Engineer: An arginine stands out in this site on flowering-promoting factor 1-like protein 1, from Mesangiospermae: it meets two phenylalanines and a glutamate of the starting antibody Fv.

The target sequence is: MSVWVFNSNGVITTQNASKRKALVHLPTGQVVSSYSSLEQILRELGWERYYEGESDLYQFHKHSSIDLISLPRDFSRFSSVYMYDIVIKNPNIFHVRDV

The starting Fv is: VH: EVQLVESGGGLVQPGGSLRLSCAASGFTFRLWPMNWVRQAPGKGLEWVGEIKNKLNNYTTHYAESVKGRFTISRDDSKNSLYLQMNSLKTEDTAVYYCARIYTFVPPDSDNDLFMDPWGQGTTVTVSS VL: DIVMTQTPLSLSVTPGQPASISCKSSQSLVDEYGFTLLNWVLQKPGQSPQRLIYEASNRDSGVPDRFSGSGSGTDFTLKISRVEAEDVGVYYCMQIYNLITFGQGTKLEIK

Predicted complex (target, then binder):
Amino acid sequence: MSVWVFNSNGVITTQNASKRKALVHLPTGQVVSSYSSLEQILRELGWERYYEGESDLYQFHKHSSIDLISLPRDFSRFSSVYMYDIVIKNPNIFHVRDV
Amino acid sequence: EVQLVESGGGLVQPGGSLRLSCAASGFTFRLWPMNWVRQAPGKGLEWVGEIKNKLNNYTTHYAESVKGRFTISRDDSKNSLYLQMNSLKTEDTAVYYCARIYTFVPPDSDNDLFMDPWGQGTTVTVSS
Amino acid sequence: DIVMTQTPLSLSVTPGQPASISCKSSQSLVDEYGFTLLNWVLQKPGQSPQRLIYEASNRDSGVPDRFSGSGSGTDFTLKISRVEAEDVGVYYCMQIYNLITFGQGTKLEIK
């Protein structure tokens, strides 16, 4: 059941509350909080920047794989769909947690 | 199977030195921070120190009781963790464990990879 | 340093009876994401330590459901609903919020 609520600005929305998602790097237990840190981790896992795709994406590939990790340029758009893709492509390294 | 095997313990005089080794297998050692923990006879567990992975520049931290005397290092190519102990004191007498310690296990994990493994320990005796 | 204080330091229990171990930290162990960085570890006689509980309340794989952890912030409890002979050993709480500190340990014995 959706409920309409007002915030302090008078704007009404009805929401099923959804939890924020965070991408956790399991070896360190730390939340990935920037593309700079994510890139460092991905490079240690054998991922390299991929420049031959779309110029508005932030992409990585592995030398021995057809897989791409494709991310939005702006980290503020880094959402759970990209996080789950990173988990699948790097088994036992990342996990998505509700925060 | 994740395994950690310590070696290098023995009898040493006060003021002496000893180097412990820990051989790791069953996980990608280079990606994980590692720890040394000790237990004096009849006493509780005491953290000795940690070494971070390459991503965190192999940074080390030590308990105050060992700072300046003990040095932790690792060789990722050999899946090995080391503890160099100098200026040993009788209070350093303990069983020394290497351990991979971390905070989170993914839900639905039945994989031994996410167990928090400890080695069997190696005994250091510092005695005149 | 974060000080971890366990009570009792020794506990003698009739088989089939419950046991309860308290652990208090000198500061909150809750991180900025709301996770509680407190583990419980058991060292059985003649064995290496093994983790039982992570993040205050989650059992590791293979740990019987008679073990339960609770608490948040600074006050934590490990409970065993029905003590069995195999549960003997020394129980430690362990904080991993800032470096690592163990409680003093609680020796569990069967009487």

Analyst: That is Arg97. Every structure and outcome here is a computed view of the interface, and none is a laboratory measurement. Binder residues carry VH or VL, and unprefixed residues are the target's. Numbering is sequential along each chain.

Engineer: The first mutant combines VH p.Phe104Trp and VH p.Leu113Thr. The phenylalanine rests against Leu26, His95 and Arg97, and the leucine against Asn92. What does the pair do to binding?

Analyst: It weakens predicted binding, and no reliable bound arrangement emerges. Tryptophan may be too bulky, or threonine too short to cover Asn92, but the effects cannot be separated.

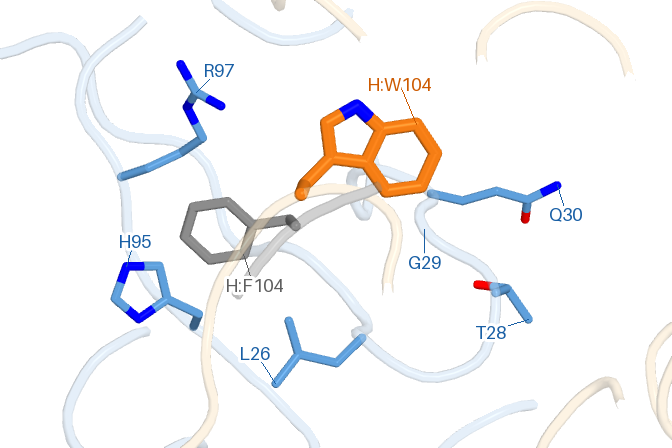
VH p.Phe104Trp near Leu26, His95 and Arg97, with the old side chain gray, the new one orange and target residues blue. These views use one predicted model apiece and draw its polar contacts as dashes; the description keeps to bonds found in a majority of the models.

Engineer: Will VH p.Phe104Leu alone, replacing that same phenylalanine, let the binder engage more strongly?

Analyst: Yes, more strongly in the prediction, so this becomes the best design so far. The leucine lies against Val24 and Gly29, and VH Asn111 gains a hydrogen bond to Asn92. A smaller side chain may let CDR-H3 settle differently, helping even several residues away.

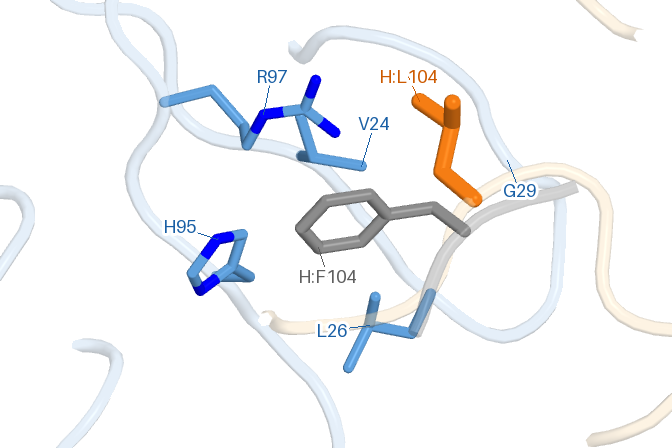
VH p.Phe104Leu with target Val24, Leu26, Gly29, His95 and Arg97.

Engineer: In that loop, VH Thr103 touches Gly29, and VH Pro106 sits on Leu26 and His95. Is VH p.Thr103Val with VH p.Pro106Asp better, worse or the same?

Analyst: Far worse, as modelled, with no dependable placement on the target. One plausible cause is that aspartate removes proline's backbone restraint while putting a charge beside nonpolar Leu26, though this pair alone cannot assign blame.

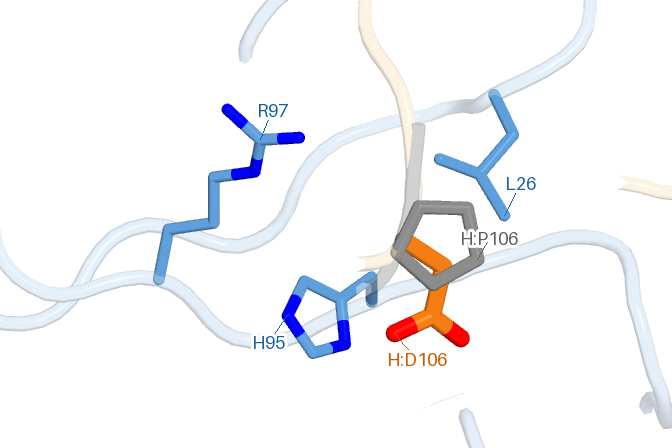
VH p.Pro106Asp with target Leu26, His95 and Arg97.

Engineer: VH Phe114 contacts Leu26 and Asn92. What does VH p.Phe114Pro do?

Analyst: It weakens computed binding and leaves the docking uncertain. Proline restricts the backbone and lacks an amide hydrogen, so it may distort this end of CDR-H3.

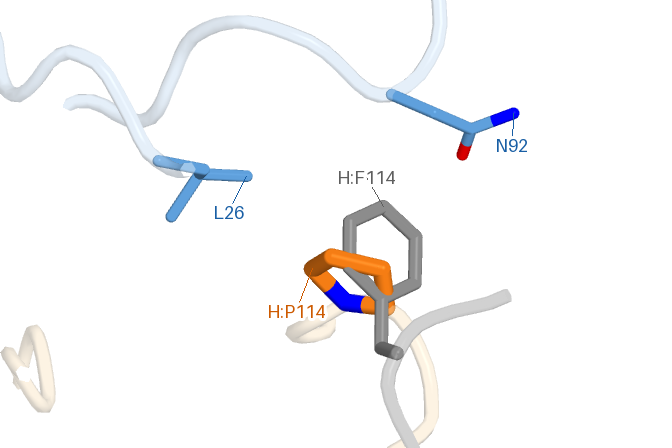
VH p.Phe114Pro with target Leu26 and Asn92.

Engineer: In CDR-H1, VH Pro33 lies against Pro27. Will VH p.Pro33Thr give a stronger hold?

Analyst: No, a much weaker one is predicted, without a trustworthy pose. The two proline rings probably make a snug nonpolar contact, and threonine could both spoil it and loosen the loop.

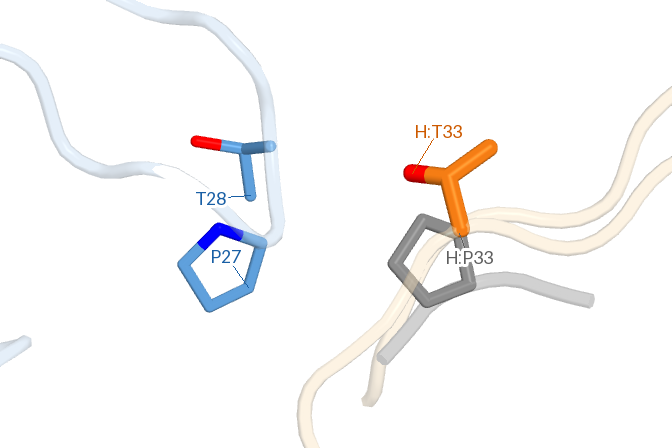
VH p.Pro33Thr with target Pro27 and Thr28.

Engineer: VH Lys54, in CDR-H2, only grazes Glu44. How does VH p.Lys54Ile compare with the best design so far?

Analyst: It is predicted to be far worse, and its position on the target is unresolved. So light a contact hardly explains that. Opposite charges attract without close packing, however, and branched isoleucine might also suit the loop poorly.

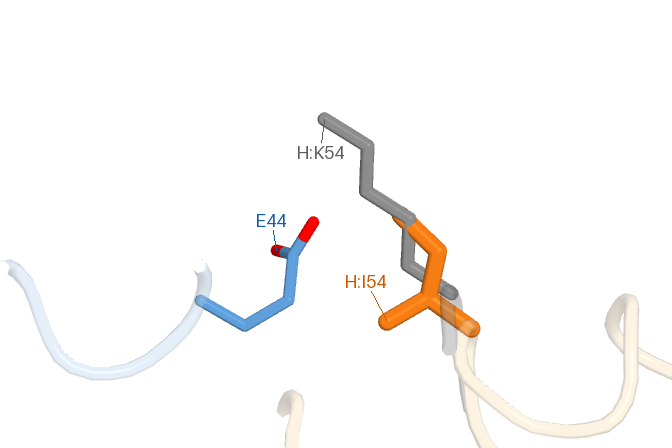
VH p.Lys54Ile with target Glu44.

Engineer: VH Arg30 hydrogen bonds to the Glu44 backbone, and VH Pro106 still covers Leu26 and His95. What happens with VH p.Arg30Tyr plus VH p.Pro106His?

Analyst: Modelled binding weakens greatly, and no convincing complex forms. Both mutants that replace this proline fare badly, which suggests it matters, but each carries a second substitution. Here, losing the arginine's hydrogen bond could also contribute.

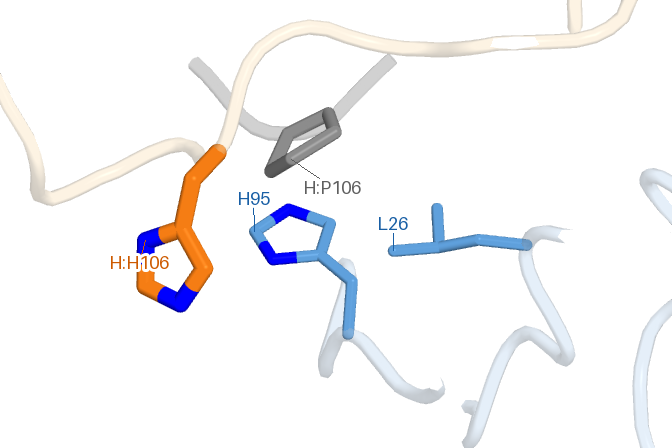
VH p.Pro106His, laid onto the earlier design's pose, with target Leu26 and His95.

Engineer: In CDR-L1, VL Phe35 leans on Arg97 and Val99. Will VL p.Phe35Leu engage the target more strongly?

Analyst: No, far less strongly by prediction, with no settled binding geometry. An aromatic face can lie along arginine's flat, charged group while also reaching a valine. Leucine keeps the hydrophobicity but probably cannot do both jobs.

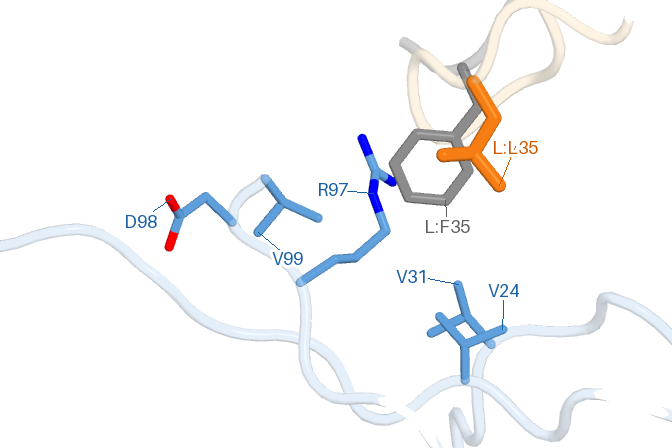
VL p.Phe35Leu with target Val24, Val31, Arg97 and Val99.

Engineer: Back in CDR-H3, VH Tyr102 just brushes Leu26. Is VH p.Tyr102Leu better, worse or the same?

Analyst: Far better in the prediction, and it joins VH Leu104 in the best design so far. The new leucine makes no lasting contact with the target, so contacts do not explain the gain. Perhaps removing the large ring helps the loop adopt its binding shape.

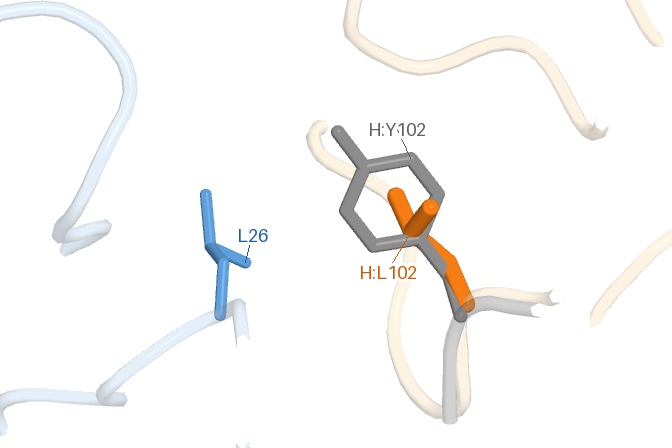
VH p.Tyr102Leu with target Leu26.

Engineer: VH Leu104 now touches Val24, while VH Phe114 meets Leu26 and Asn92. What do VH p.Leu104Lys and VH p.Phe114Val do together?

Analyst: Nothing notable; predicted binding holds steady, and neither is kept. Lysine lies along Val24 and Gly29 and hydrogen bonds to the Gly29 backbone. Valine retains Asn92 but loses Leu26. A gain may offset a loss, or both may be tolerated, which would fit the earlier proline at VH position 114 being a backbone problem.

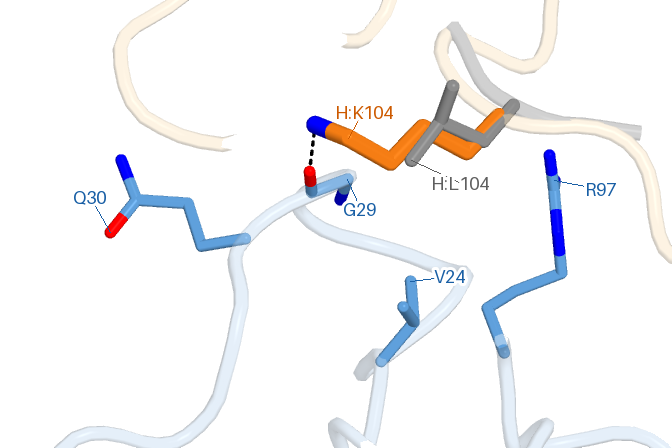
VH p.Leu104Lys with target Val24, Gly29, Gln30 and Arg97.

Engineer: Returning to the ring on Arg97 and Val99, will VL p.Phe35Glu tighten binding?

Analyst: No, binding is expected to be much weaker. Glutamate still touches Arg97, but no salt bridge appears and the Val99 contact is lost. Arg97 already pairs with VL Glu55, so a second acid may offer little in exchange for the ring's broad surface.

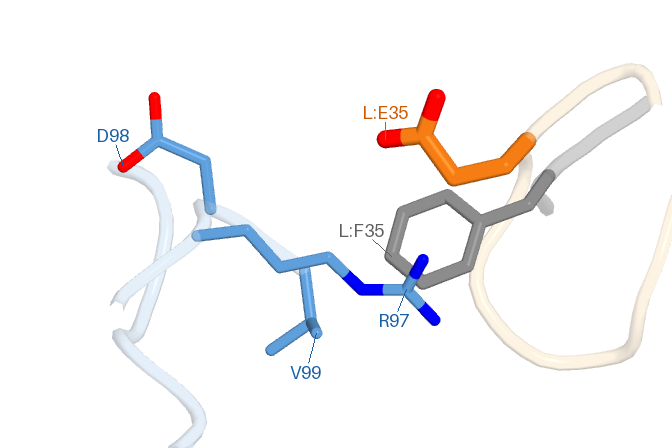
VL p.Phe35Glu with target Arg97, Asp98 and Val99.

Engineer: Nearby, VL Tyr33 covers Val31 and Val99. How does a mutant replacing both rings, VL p.Tyr33Leu with VL p.Phe35Leu, compare?

Analyst: Far worse, as computed. VL Leu33 keeps Val31 and VL Leu35 keeps Arg97, but neither reaches Val99. VL p.Phe35Leu is very damaging alone in the earlier background, so it could account for this without the other substitution.

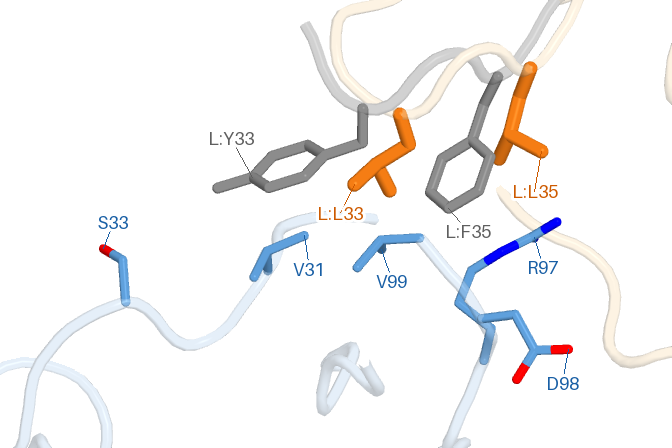
VL p.Tyr33Leu and VL p.Phe35Leu with target Val31, Arg97 and Val99.

Engineer: VH Val105, in CDR-H3, has only a glancing contact with Arg97. What does VH p.Val105Tyr do to binding?

Analyst: It weakens it in the model. Tyrosine merely skims His95 and Arg97, so the added bulk buys no firm packing. The contacts leave the loss unexplained, though the ring might disturb the loop.

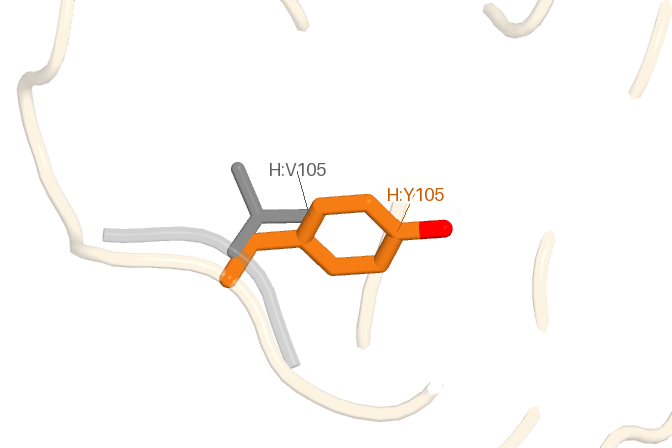
VH p.Val105Tyr, with no target residue close enough to be drawn.

Engineer: Will VH p.Thr103Val by itself, where threonine touches Gly29, make the binder engage more strongly?

Analyst: No, about as strongly by prediction, so threonine stays. Valine has a similar shape and keeps the Gly29 contact, suggesting the hydroxyl is dispensable. That points toward VH p.Pro106Asp as the trouble in the earlier pair, although the background now differs.

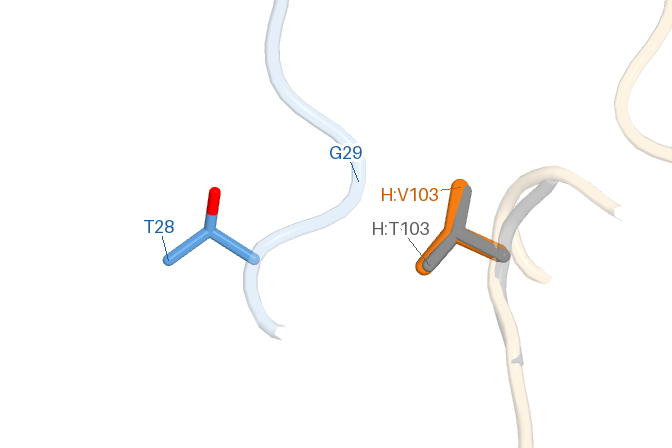
VH p.Thr103Val with target Thr28 and Gly29.

Engineer: VH Leu55 rests on helix residues Gln40, Ile41 and Glu44. Is VH p.Leu55Ile, together with VH p.Thr103Ile at that Gly29 contact, better, worse or the same?

Analyst: About the same in predicted binding, and neither is carried forward. VH Ile55 holds Gln40 and Ile41 but drops Glu44, while VH Ile103 still meets Gly29. Both positions seem to accept modest changes in shape.

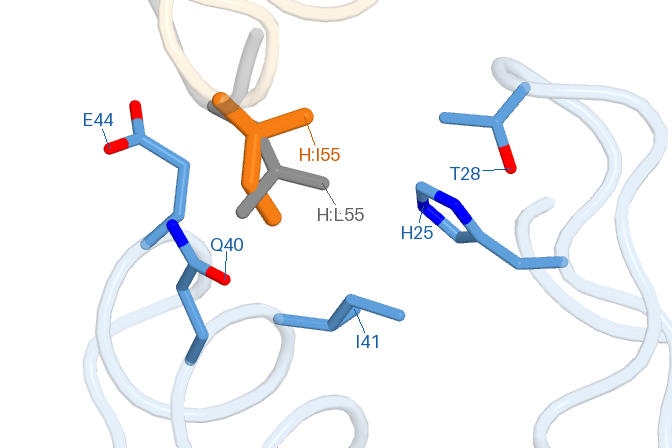
VH p.Leu55Ile with target Gln40, Ile41 and Glu44.

Engineer: In CDR-H1, VH Arg30 bonds to the Glu44 backbone and VH Leu31 touches Leu45. What is the effect of VH p.Arg30Lys with VH p.Leu31Asn?

Analyst: Predicted binding weakens. Lysine has no persistent target contact, and asparagine only brushes Pro27, Leu45 and Ile93. Keeping the positive charge evidently does not preserve the hydrogen bond, and a polar amide is probably a poor partner for Leu45. Either loss could be responsible.

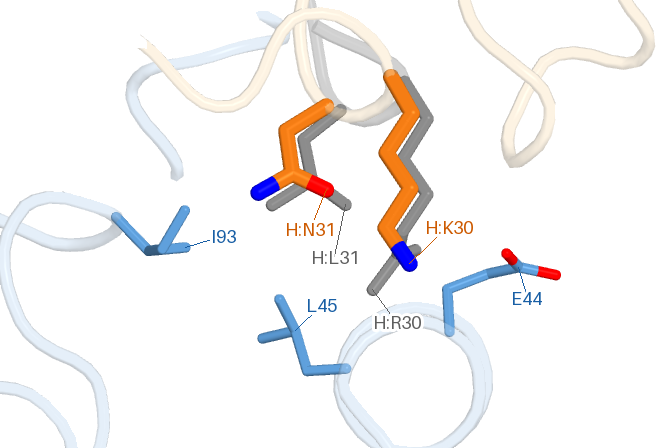
VH p.Leu31Asn and VH p.Arg30Lys with target Glu44, Leu45 and Ile93.

Engineer: Will VL p.Tyr33Phe, taking the hydroxyl off the ring on Val31 and Val99, strengthen the interaction?

Analyst: No, it is modelled as about equally strong, and tyrosine stays. Phenylalanine keeps Val31 and trades Val99 for Val11. Either ring appears able to find nonpolar surface among these valines.

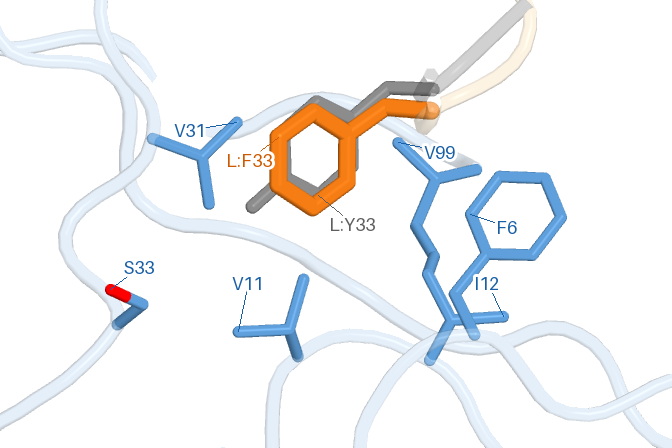
VL p.Tyr33Phe with target Val11, Val31 and Val99.

Engineer: VH Asn53, in CDR-H2, scarcely reaches Pro27, and VH Met115, in CDR-H3, has no stable target contact. Is VH p.Asn53Met with VH p.Met115Lys better, worse or the same?

Analyst: Better, as predicted, and both are kept. The new methionine settles against Pro27 and Thr28, while the lysine makes no consistent contact. A longer, nonpolar side chain covering that target loop is a plausible explanation, but neither substitution appears alone, so the credit belongs to the pair.

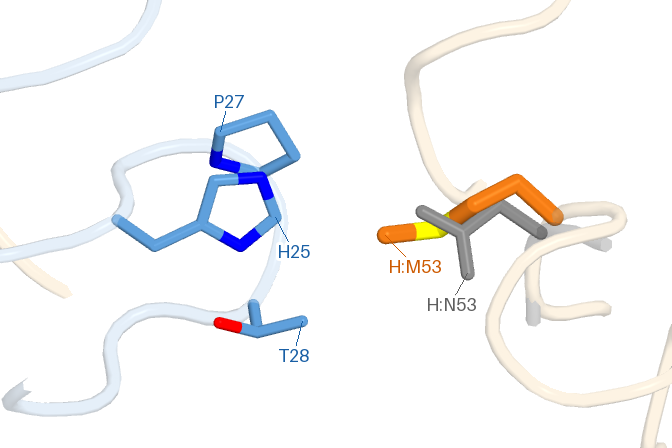
VH p.Asn53Met with target His25, Pro27 and Thr28.

Engineer: Which design ranks highest overall?

Analyst: The one carrying VH p.Asn53Met, VH p.Tyr102Leu, VH p.Phe104Leu and VH p.Met115Lys, with VL unchanged. It is predicted to bind far better than the start, and its interface is modelled with confidence.

Its sequence is: VH: EVQLVESGGGLVQPGGSLRLSCAASGFTFRLWPMNWVRQAPGKGLEWVGEIKMKLNNYTTHYAESVKGRFTISRDDSKNSLYLQMNSLKTEDTAVYYCARILTLVPPDSDNDLFKDPWGQGTTVTVSS VL: DIVMTQTPLSLSVTPGQPASISCKSSQSLVDEYGFTLLNWVLQKPGQSPQRLIYEASNRDSGVPDRFSGSGSGTDFTLKISRVEAEDVGVYYCMQIYNLITFGQGTKLEIK

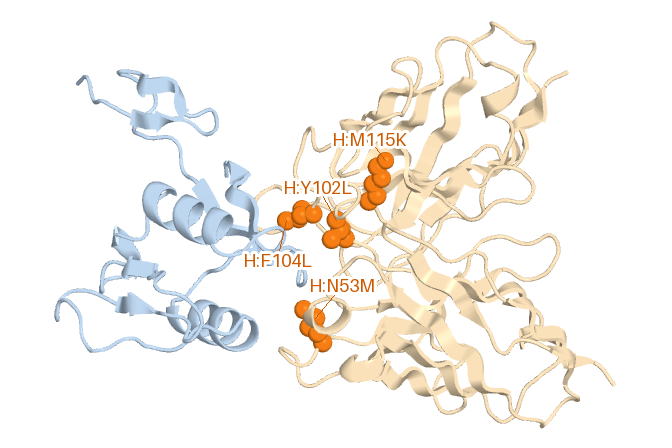
The whole final complex, with the target pale blue, the binder pale orange and side chains that differ from the start as orange spheres.

Engineer: What does this target want from a binder?

Analyst: The predictions favor largely nonpolar cover over the loop from Leu26 to Gly29, supplied by VH Trp32, VH Pro33, VH Met53, VH Thr103, VH Pro106 and VH Phe114. At Arg97 they favor the ring of VL Phe35, alongside the salt bridge from VL Glu55, with tyrosine or phenylalanine at VL position 33 for the neighboring valines. The helix is met by positive VH Arg30 and VH Lys54 at Glu44, and by nonpolar VH Leu31 and VH Leu55.

Within CDR-H3, they prefer leucine to the starting aromatics at VH positions 102 and 104, while VH Pro107 meets His95, and VH Asn111 and VH Leu113 meet Asn92. VH position 103 accepts threonine, valine or isoleucine. They argue against replacing VH Pro33, VH Lys54, VL Phe35 and probably VH Pro106, and against introducing tyrosine at VH position 105 or proline at VH position 114.